# Editing an antibody Fv against a YcfA family protein

The target is a YcfA family protein from Bacteria candidate phyla, possibly a single domain of it.

Target sequence: MKLPPSAKNITARRLISALKRDGFHLTTGRRGVLLFRHPDGRKVEVHFHHSGQTFPPKTLKAMIEDAAWTIEDLKRLKLIP

Starting Fv, numbered sequentially along each chain: VH: EVQLVQSGAEVKKPGASVKVSCKASGYTSTIRQAYWVRQAPGQGLEWIGEIFALIRLSNFNEKFKSRATLTVDTSTSTAYLELSSLRSEDTAVYYCARLVEKYYWGQGTLVTVSS VL: DIQMTQSPSSLSASVGDRVTITCKASQNLYYAVAWFQQKPGKAPKGLIRSVYILFSGVPSRFSGSGSGTDFTLTISSLQPEDFATYYCQQSEGPPPTFGQGTKVEIK

Predicted complex (target, then binder):
Amino acid sequence: MKLPPSAKNITARRLISALKRDGFHLTTGRRGVLLFRHPDGRKVEVHFHHSGQTFPPKTLKAMIEDAAWTIEDLKRLKLIP
Amino acid sequence: EVQLVQSGAEVKKPGASVKVSCKASGYTSTIRQAYWVRQAPGQGLEWIGEIFALIRLSNFNEKFKSRATLTVDTSTSTAYLELSSLRSEDTAVYYCARLVEKYYWGQGTLVTVSS
Amino acid sequence: DIQMTQSPSSLSASVGDRVTITCKASQNLYYAVAWFQQKPGKAPKGLIRSVYILFSGVPSRFSGSGSGTDFTLTISSLQPEDFATYYCQQSEGPPPTFGQGTKVEIK
Repeated sequence: MKLPPSAKNITARRLISALKRDGFHLTTGRRGVLLFRHPDGRKVEVHFHHSGQTFPPKTLKAMIEDAAWTIEDLKRLKLIP
Repeated sequence: EVQLVQSGAEVKKPGASVKVSCKASGYTSTIRQAYWVRQAPGQGLEWIGEIFALIRLSNFNEKFKSRATLTVDTSTSTAYLELSSLRSEDTAVYYCARLVEKYYWGQGTLVTVSS
Repeated sequence: DIQMTQSPSSLSASVGDRVTITCKASQNLYYAVAWFQQKPGKAPKGLIRSVYILFSGVPSRFSGSGSGTDFTLTISSLQPEDFATYYCQQSEGPPPTFGQGTKVEIK
């Protein structure tokens, strides 16, 4: 999947909020080191230093793929316009 | 489209270690998560552990925790299971697996532990 | 550990039969129950996730149901390719655990 340029602005805070809205729940967490699990078996690891941080493109793409999100999901979750 | 290809069968003596590899292909990004399951001959499935390389977390079935190590080499998109202090009851087919939009399984690696 | 107890351990059935396999969990589960099919010499294949959701490409004759501690896999009209061993799995509580398997054999 190719991410639109607007995806570069997704912060750790917004990503975490989107995961929770999409039914993921935190199962393992320390400051900045989080594992989210979905009842359907999907798992997303999130590693960040501060909540306002964005992510390198490769890392962001990997988290989106682990979440099994499409471009339409990103719009629905308000991660891109 | 994801394919998991495991290393070949191994024969080991009791007390030795084995390291099984699991190379992902068809993935659009590097592999960072892997699950490991084994199946002794004629037996059911037994979960060994999982690794989340980005956050440096591995979780193990308590049965294997002292003897198992999971790693991922993101540069080669390869996950590894190392099991030490092998015993005859460790004879099994070892599978790697990954859940994304569906469950992807490696073809399995037979490890035989015998004198 | 959460135990998953499958029944029956094996069954014999004819093509066209309705087959029901059950799993009982040692404690309540919410949705993290999956079912796998395994043929001899092959890796397992995912059939169902989240109790009732079929993986892509799985025929509609397979269905899952259940809640609490009791979960069921149903094959509505058994086909020749369905003779295999079936496993349930919970992944809600660590560690993930499998039932002991149910072998479905030709009668």

All structures and outcomes here reflect a model's predictions, and none was measured in a lab.

1. Heavy p.Leu54Lys was predicted to weaken binding. In CDR-H2, Leu54 had rested against target Glu45 and His47 while its backbone hydrogen-bonded to Glu45. With lysine, the complex could not be placed reliably. A positive charge might seem a good match for Glu45, but the compact, nonpolar leucine probably mattered more, and the starting design remained the running best.

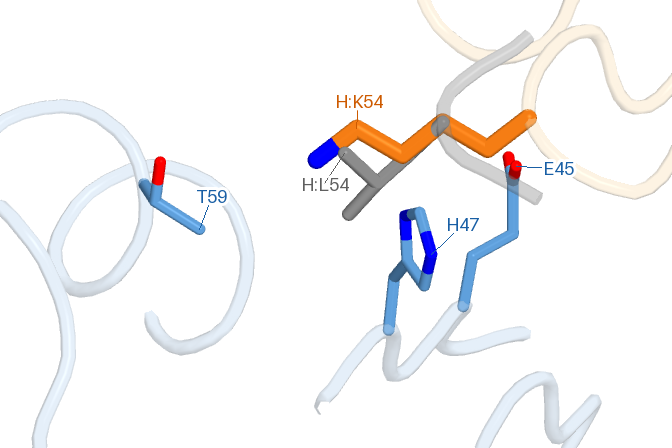
Heavy p.Leu54Lys near target Glu45, His47 and Thr59, with the old side chain in gray, the new one in orange and target residues in blue. Dashes in these pictures mark polar contacts in a single prediction; the text counts only contacts that most of the models share.

2. Next door, heavy p.Ile55Leu was computed to be unfavorable and was dropped. Ile55 had lain across Val33, Leu35 and Glu45 on the target's strands, and the variant had no dependable binding arrangement. Leucine has the same size and greasiness but branches farther from the backbone, which suggests that this patch is sensitive to shape.

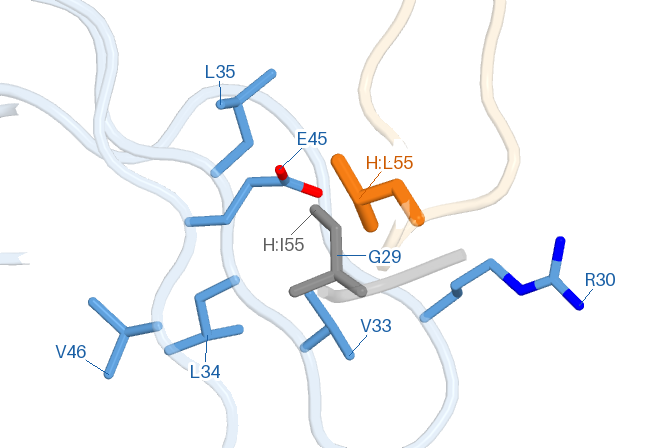
Heavy p.Ile55Leu with target Val33, Leu35 and Glu45.

3. Heavy p.Ile55Phe was also predicted to impair binding. The model again failed to settle on a complex, so no new contacts could be read. Neither a flat aromatic ring nor leucine had replaced isoleucine successfully, consistent with a preference for its beta-branched shape. Ile55 stayed.

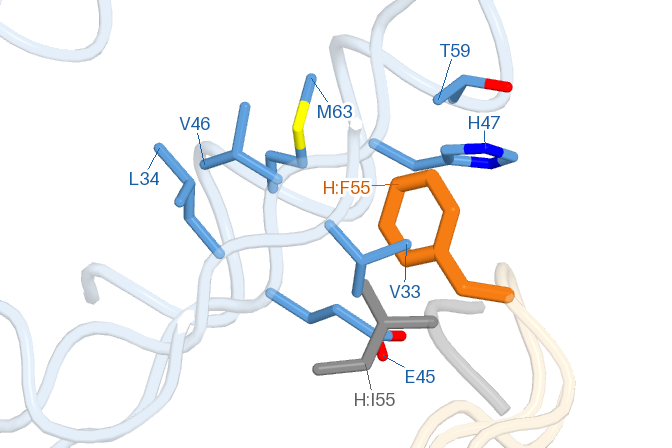
Heavy p.Ile55Phe with target Val33, Glu45 and His47.

4. The pair heavy p.Arg32Leu + p.Tyr35Thr was expected to hurt and was not kept. In CDR-H1, Arg32 had formed salt bridges with target Glu45 and Asp66, while Tyr35 lay against target Lys43 and hydrogen-bonded to it. The variant's placement was uncertain. Leucine cannot pair with acids and threonine lacks tyrosine's reach, so either edit could have been responsible.

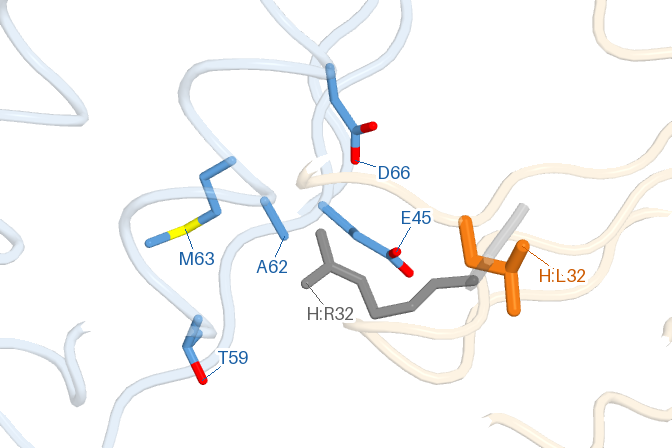
Heavy p.Arg32Leu, overlaid on the earlier design's pose, near target Glu45, Ala62 and Asp66.

5. Heavy p.Arg32Trp + p.Tyr35Thr was likewise predicted to weaken binding, with no trustworthy complex to inspect. Tryptophan offers bulk and a hydrogen bond donor, but no charge to answer target Glu45 and Asp66. Because this variant and the previous one shared the threonine, neither isolated the role of heavy Arg32. The starting design still stood.

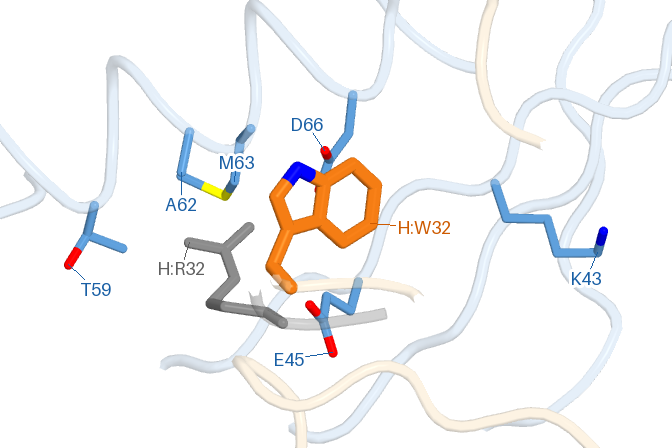
Heavy p.Arg32Trp, overlaid on the earlier design's pose, near target Lys43, Glu45 and Asp66.

6. Heavy p.Phe52Ala + light p.Pro96Tyr was predicted to strengthen binding and became the running best. In CDR-H2, Phe52 had covered target Leu35, Lys43 and Glu45, whereas alanine reached only Glu45. In CDR-L3, tyrosine hydrogen-bonded to target Arg37, where proline had made no lasting contact. Heavy Ile55 also gained target Thr28 and Arg30, and heavy Tyr35 bonded to the backbone of target Gly41. In exchange, the links from heavy Arg32 and Ala53 to target Glu45 disappeared, as did that from heavy Leu54 to target His47. Removing the ring may have let the loop reseat while tyrosine added an anchor, but the credit belongs to the pair.

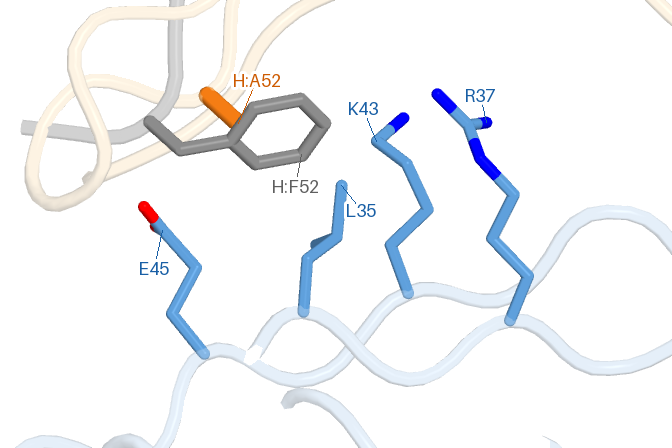
Heavy p.Phe52Ala with target Leu35, Arg37, Lys43 and Glu45.

7. Heavy p.Thr30Ser was computed to be favorable and was carried forward. This CDR-H1 threonine had only grazed Ala62 on the target's helix, and serine made no persistent contact. Elsewhere, heavy Arg56 came to rest against target Arg31. Losing a methyl group may have subtly shifted the loops, though the local contacts do not explain the gain.

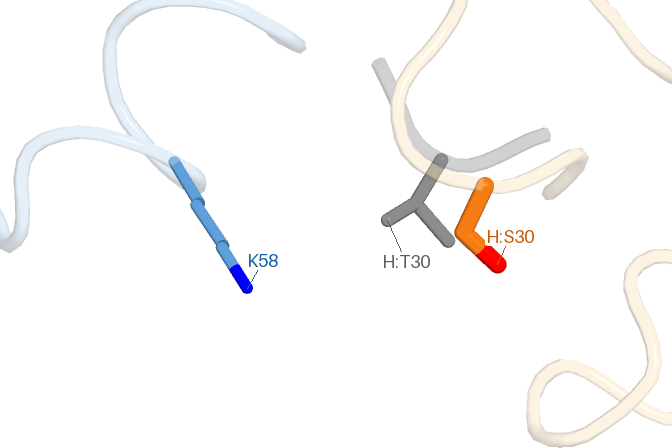
Heavy p.Thr30Ser near target Lys58.

8. At the neighboring CDR-H1 position, heavy p.Ile31Val was predicted to impair binding. Neither side chain held a contact with the target, so the interface offers no direct explanation. The running best kept its isoleucine.

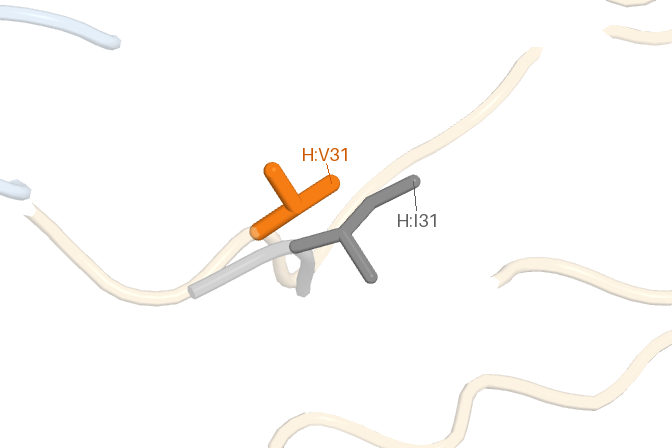
Heavy p.Ile31Val, with no target residue close enough to be drawn.

9. Heavy p.Leu57Glu + light p.Glu92Tyr was expected to help, and both edits joined the running best. In CDR-H2, Leu57 had by now been only skimming target Leu35 and Arg37. Glutamate formed a salt bridge with Arg37 and a hydrogen bond to target Thr28. In CDR-L3, Glu92 had lacked a regular partner, and tyrosine just brushed target Pro39. Heavy Tyr35 lost its hydrogen bonds to target Gly41 and Lys43. Matching an acid to the arginine is the most visible reason for the gain, although neither edit was tested alone.

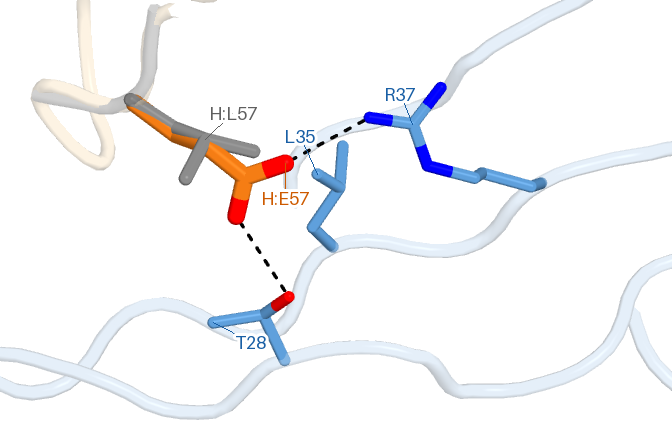
Heavy p.Leu57Glu with target Thr28, Leu35 and Arg37.

10. Heavy p.Val100Arg left predicted binding about the same and was not adopted. The CDR-H3 valine had lightly touched target Arg42, Glu65 and Ala68, while arginine lay along Glu65 and formed a salt bridge with it. The cost of ordering a flexible side chain and stripping water from the charges may have canceled the benefit.

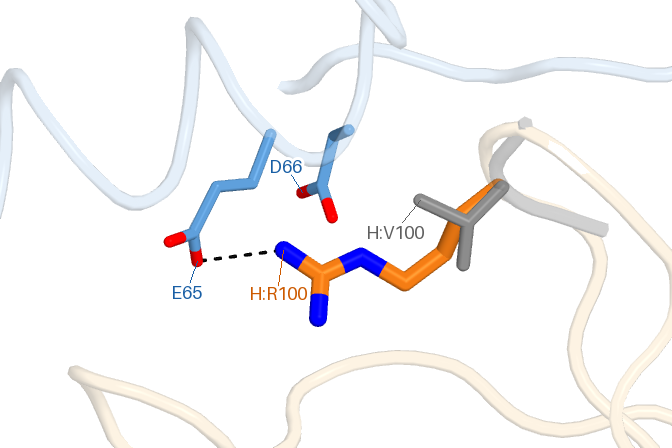
Heavy p.Val100Arg with target Glu65 and Asp66.

11. Heavy p.Arg32Lys + p.Leu99Phe was predicted to weaken binding sharply and was discarded. Arg32 had leaned on target Ala62, hydrogen-bonded to its backbone and paired with target Asp66. In CDR-H3, Leu99 had fitted against target Gly41 and Arg42. No reliable complex emerged for the variant. Lysine keeps the charge but lacks arginine's broad array of hydrogen bond donors, and phenylalanine may have crowded the close approach to Gly41. Either or both could account for the loss.

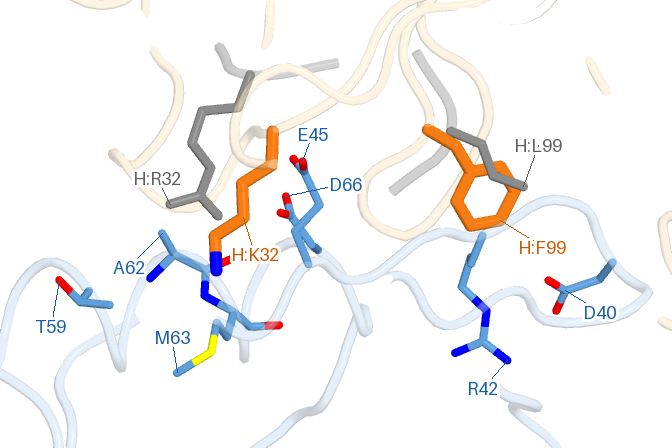
Heavy p.Arg32Lys + p.Leu99Phe, overlaid on the earlier design's pose, near target Arg42, Ala62 and Asp66.

12. Heavy p.Glu57Asn + light p.Ser91Met was computed to be unfavorable, leaving the running best unchanged. Asparagine touched target Leu35 and hydrogen-bonded to Arg37, but gave up glutamate's salt bridge and its bond to target Thr28. In CDR-L3, methionine kept serine's contact with target Asp40 but lost the hydrogen bond to the backbone of Pro39. Light Pro94 also slipped off target Arg37, while heavy Tyr35 regained its bond to target Gly41. Each edit removed a well-matched polar interaction, so both may have contributed.

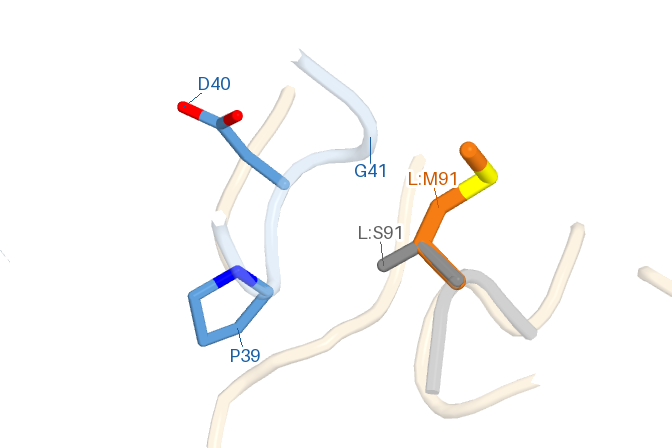
Light p.Ser91Met with target Pro39, Asp40 and Gly41.

13. Heavy p.Gln33Thr + light p.Ser91Val was expected to hurt a great deal and was set aside. In CDR-H1, Gln33 had hydrogen-bonded to target Asp66 and the backbone of Lys43. The shorter threonine still touched Lys43 but made neither bond. Valine, like methionine before it, stayed against target Asp40 without a hydroxyl for the Pro39 backbone. Light Ala32 and Pro94 also lost hold of target Pro39 and Arg37, respectively. The steeper drop hints that glutamine's reach matters, although valine's branching could also have been costly.

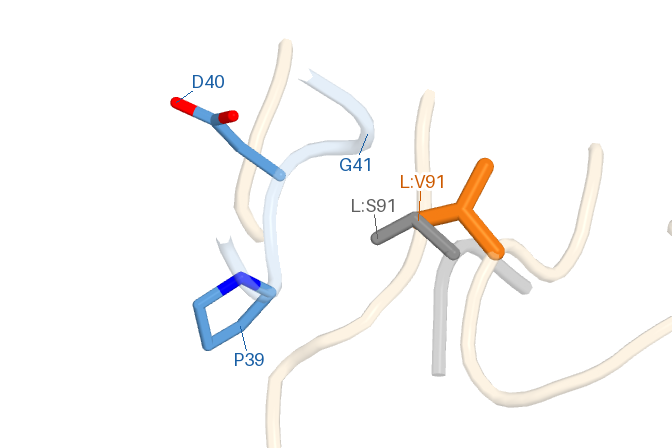
Light p.Ser91Val with target Pro39, Asp40 and Gly41.

14. Light p.Ser50Leu was predicted to improve binding and entered the running best. The CDR-L2 serine had scarcely reached target Asp40, whereas leucine nestled against both Pro39 and Asp40. No other contacts changed, so the likely benefit was a larger nonpolar side chain covering more of this target loop.

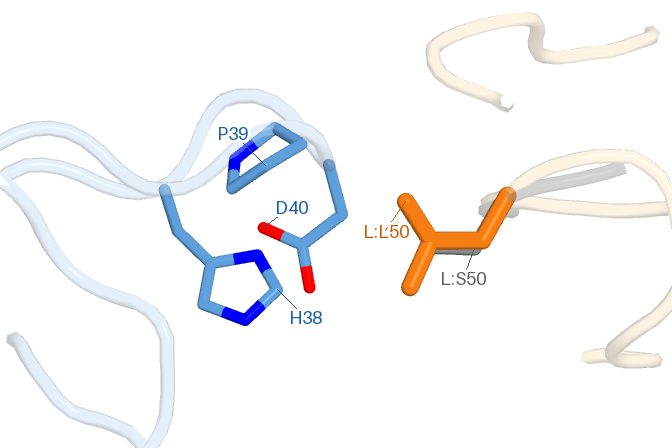
Light p.Ser50Leu with target His38, Pro39 and Asp40.

15. Heavy p.Ile31Val, tried again on the updated design, was computed to be roughly neutral and was not kept. Once more, neither residue engaged the target steadily. The contrast with variant 8 could reflect the intervening edits or variation between predictions, and the contacts cannot say which.

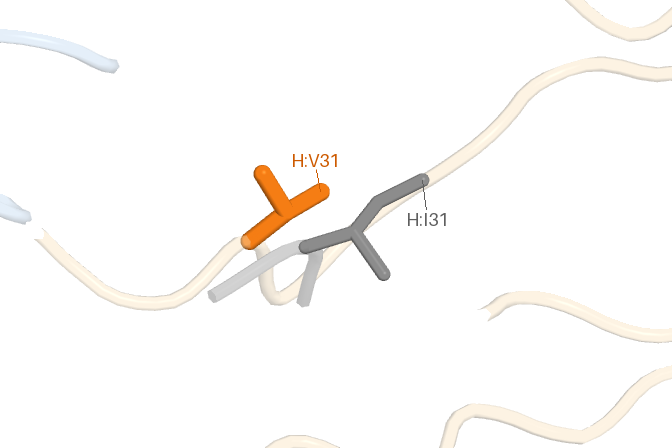
Heavy p.Ile31Val in the later design, with no target residue near enough to show.

16. Heavy p.Thr28Asp + p.Glu101Arg was predicted to impair binding and was dropped. In CDR-H1, Thr28 had only glanced off target Lys61 and Glu65. Aspartate pressed against Lys61 but also brought its negative charge close to Glu65. In CDR-H3, arginine turned a faint contact with target Ala68 into a fuller one. Meanwhile, heavy Ser29 lost its contact with target Ala62 and its hydrogen bond to Glu65. Repulsion may have pushed CDR-H1 off the helix, though the arginine's share is unknown.

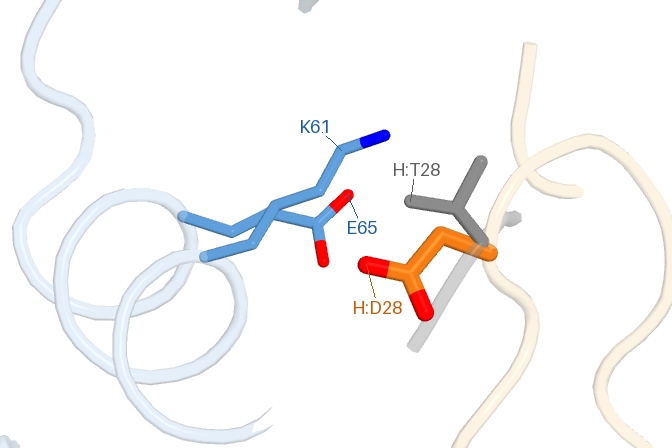
Heavy p.Thr28Asp with target Lys61 and Glu65.

The best design overall was variant 14, carrying heavy p.Thr30Ser + p.Phe52Ala + p.Leu57Glu and light p.Ser50Leu + p.Glu92Tyr + p.Pro96Tyr. It was predicted to bind far better than the starting Fv, and its interface was modelled with confidence.

Final sequence: VH: EVQLVQSGAEVKKPGASVKVSCKASGYTSSIRQAYWVRQAPGQGLEWIGEIAALIRESNFNEKFKSRATLTVDTSTSTAYLELSSLRSEDTAVYYCARLVEKYYWGQGTLVTVSS VL: DIQMTQSPSSLSASVGDRVTITCKASQNLYYAVAWFQQKPGKAPKGLIRLVYILFSGVPSRFSGSGSGTDFTLTISSLQPEDFATYYCQQSYGPPYTFGQGTKVEIK

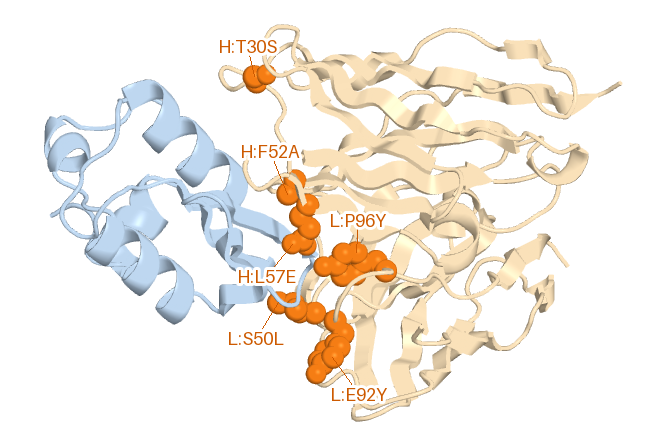
The whole final complex, with the target in pale blue, the binder in pale orange and side chains that differ from the start as orange spheres.

Against this target, the predictions favor nonpolar packing of the right shape, surrounded by matched polar partners. On the target's strands, that means isoleucine at heavy 55 over Val33 and Leu35, leucine at heavy 54 beside Glu45, and leucine at heavy 99 against Gly41 and Arg42. Target Arg37 is well served by glutamates at heavy 50 and 57 and by tyrosine at light 96, which arrived together with a small residue at heavy 52. Target Lys43 suits the long polar reach of heavy Gln33.

On the target's helix, the favored partners are heavy Ser29 for Glu65 and heavy Arg98 for Asp66. Heavy Arg32 is safest retained, although it was not among the final contacts and was never edited alone. Target Pro39 and Asp40 call for cover from light Tyr31 and Leu50, a small hydrogen bond donor at light 91, and the positive charge of light framework Arg49.

The predictions argue against reshaping heavy Ile55 or putting lysine at heavy 54. Less firmly, because the edits came in pairs, they discourage removing the hydrogen-bonding groups at heavy 33 and light 91, neutralizing heavy 57, or placing an acid near target Glu65. An extra salt bridge, as at heavy 100, need not improve predicted binding.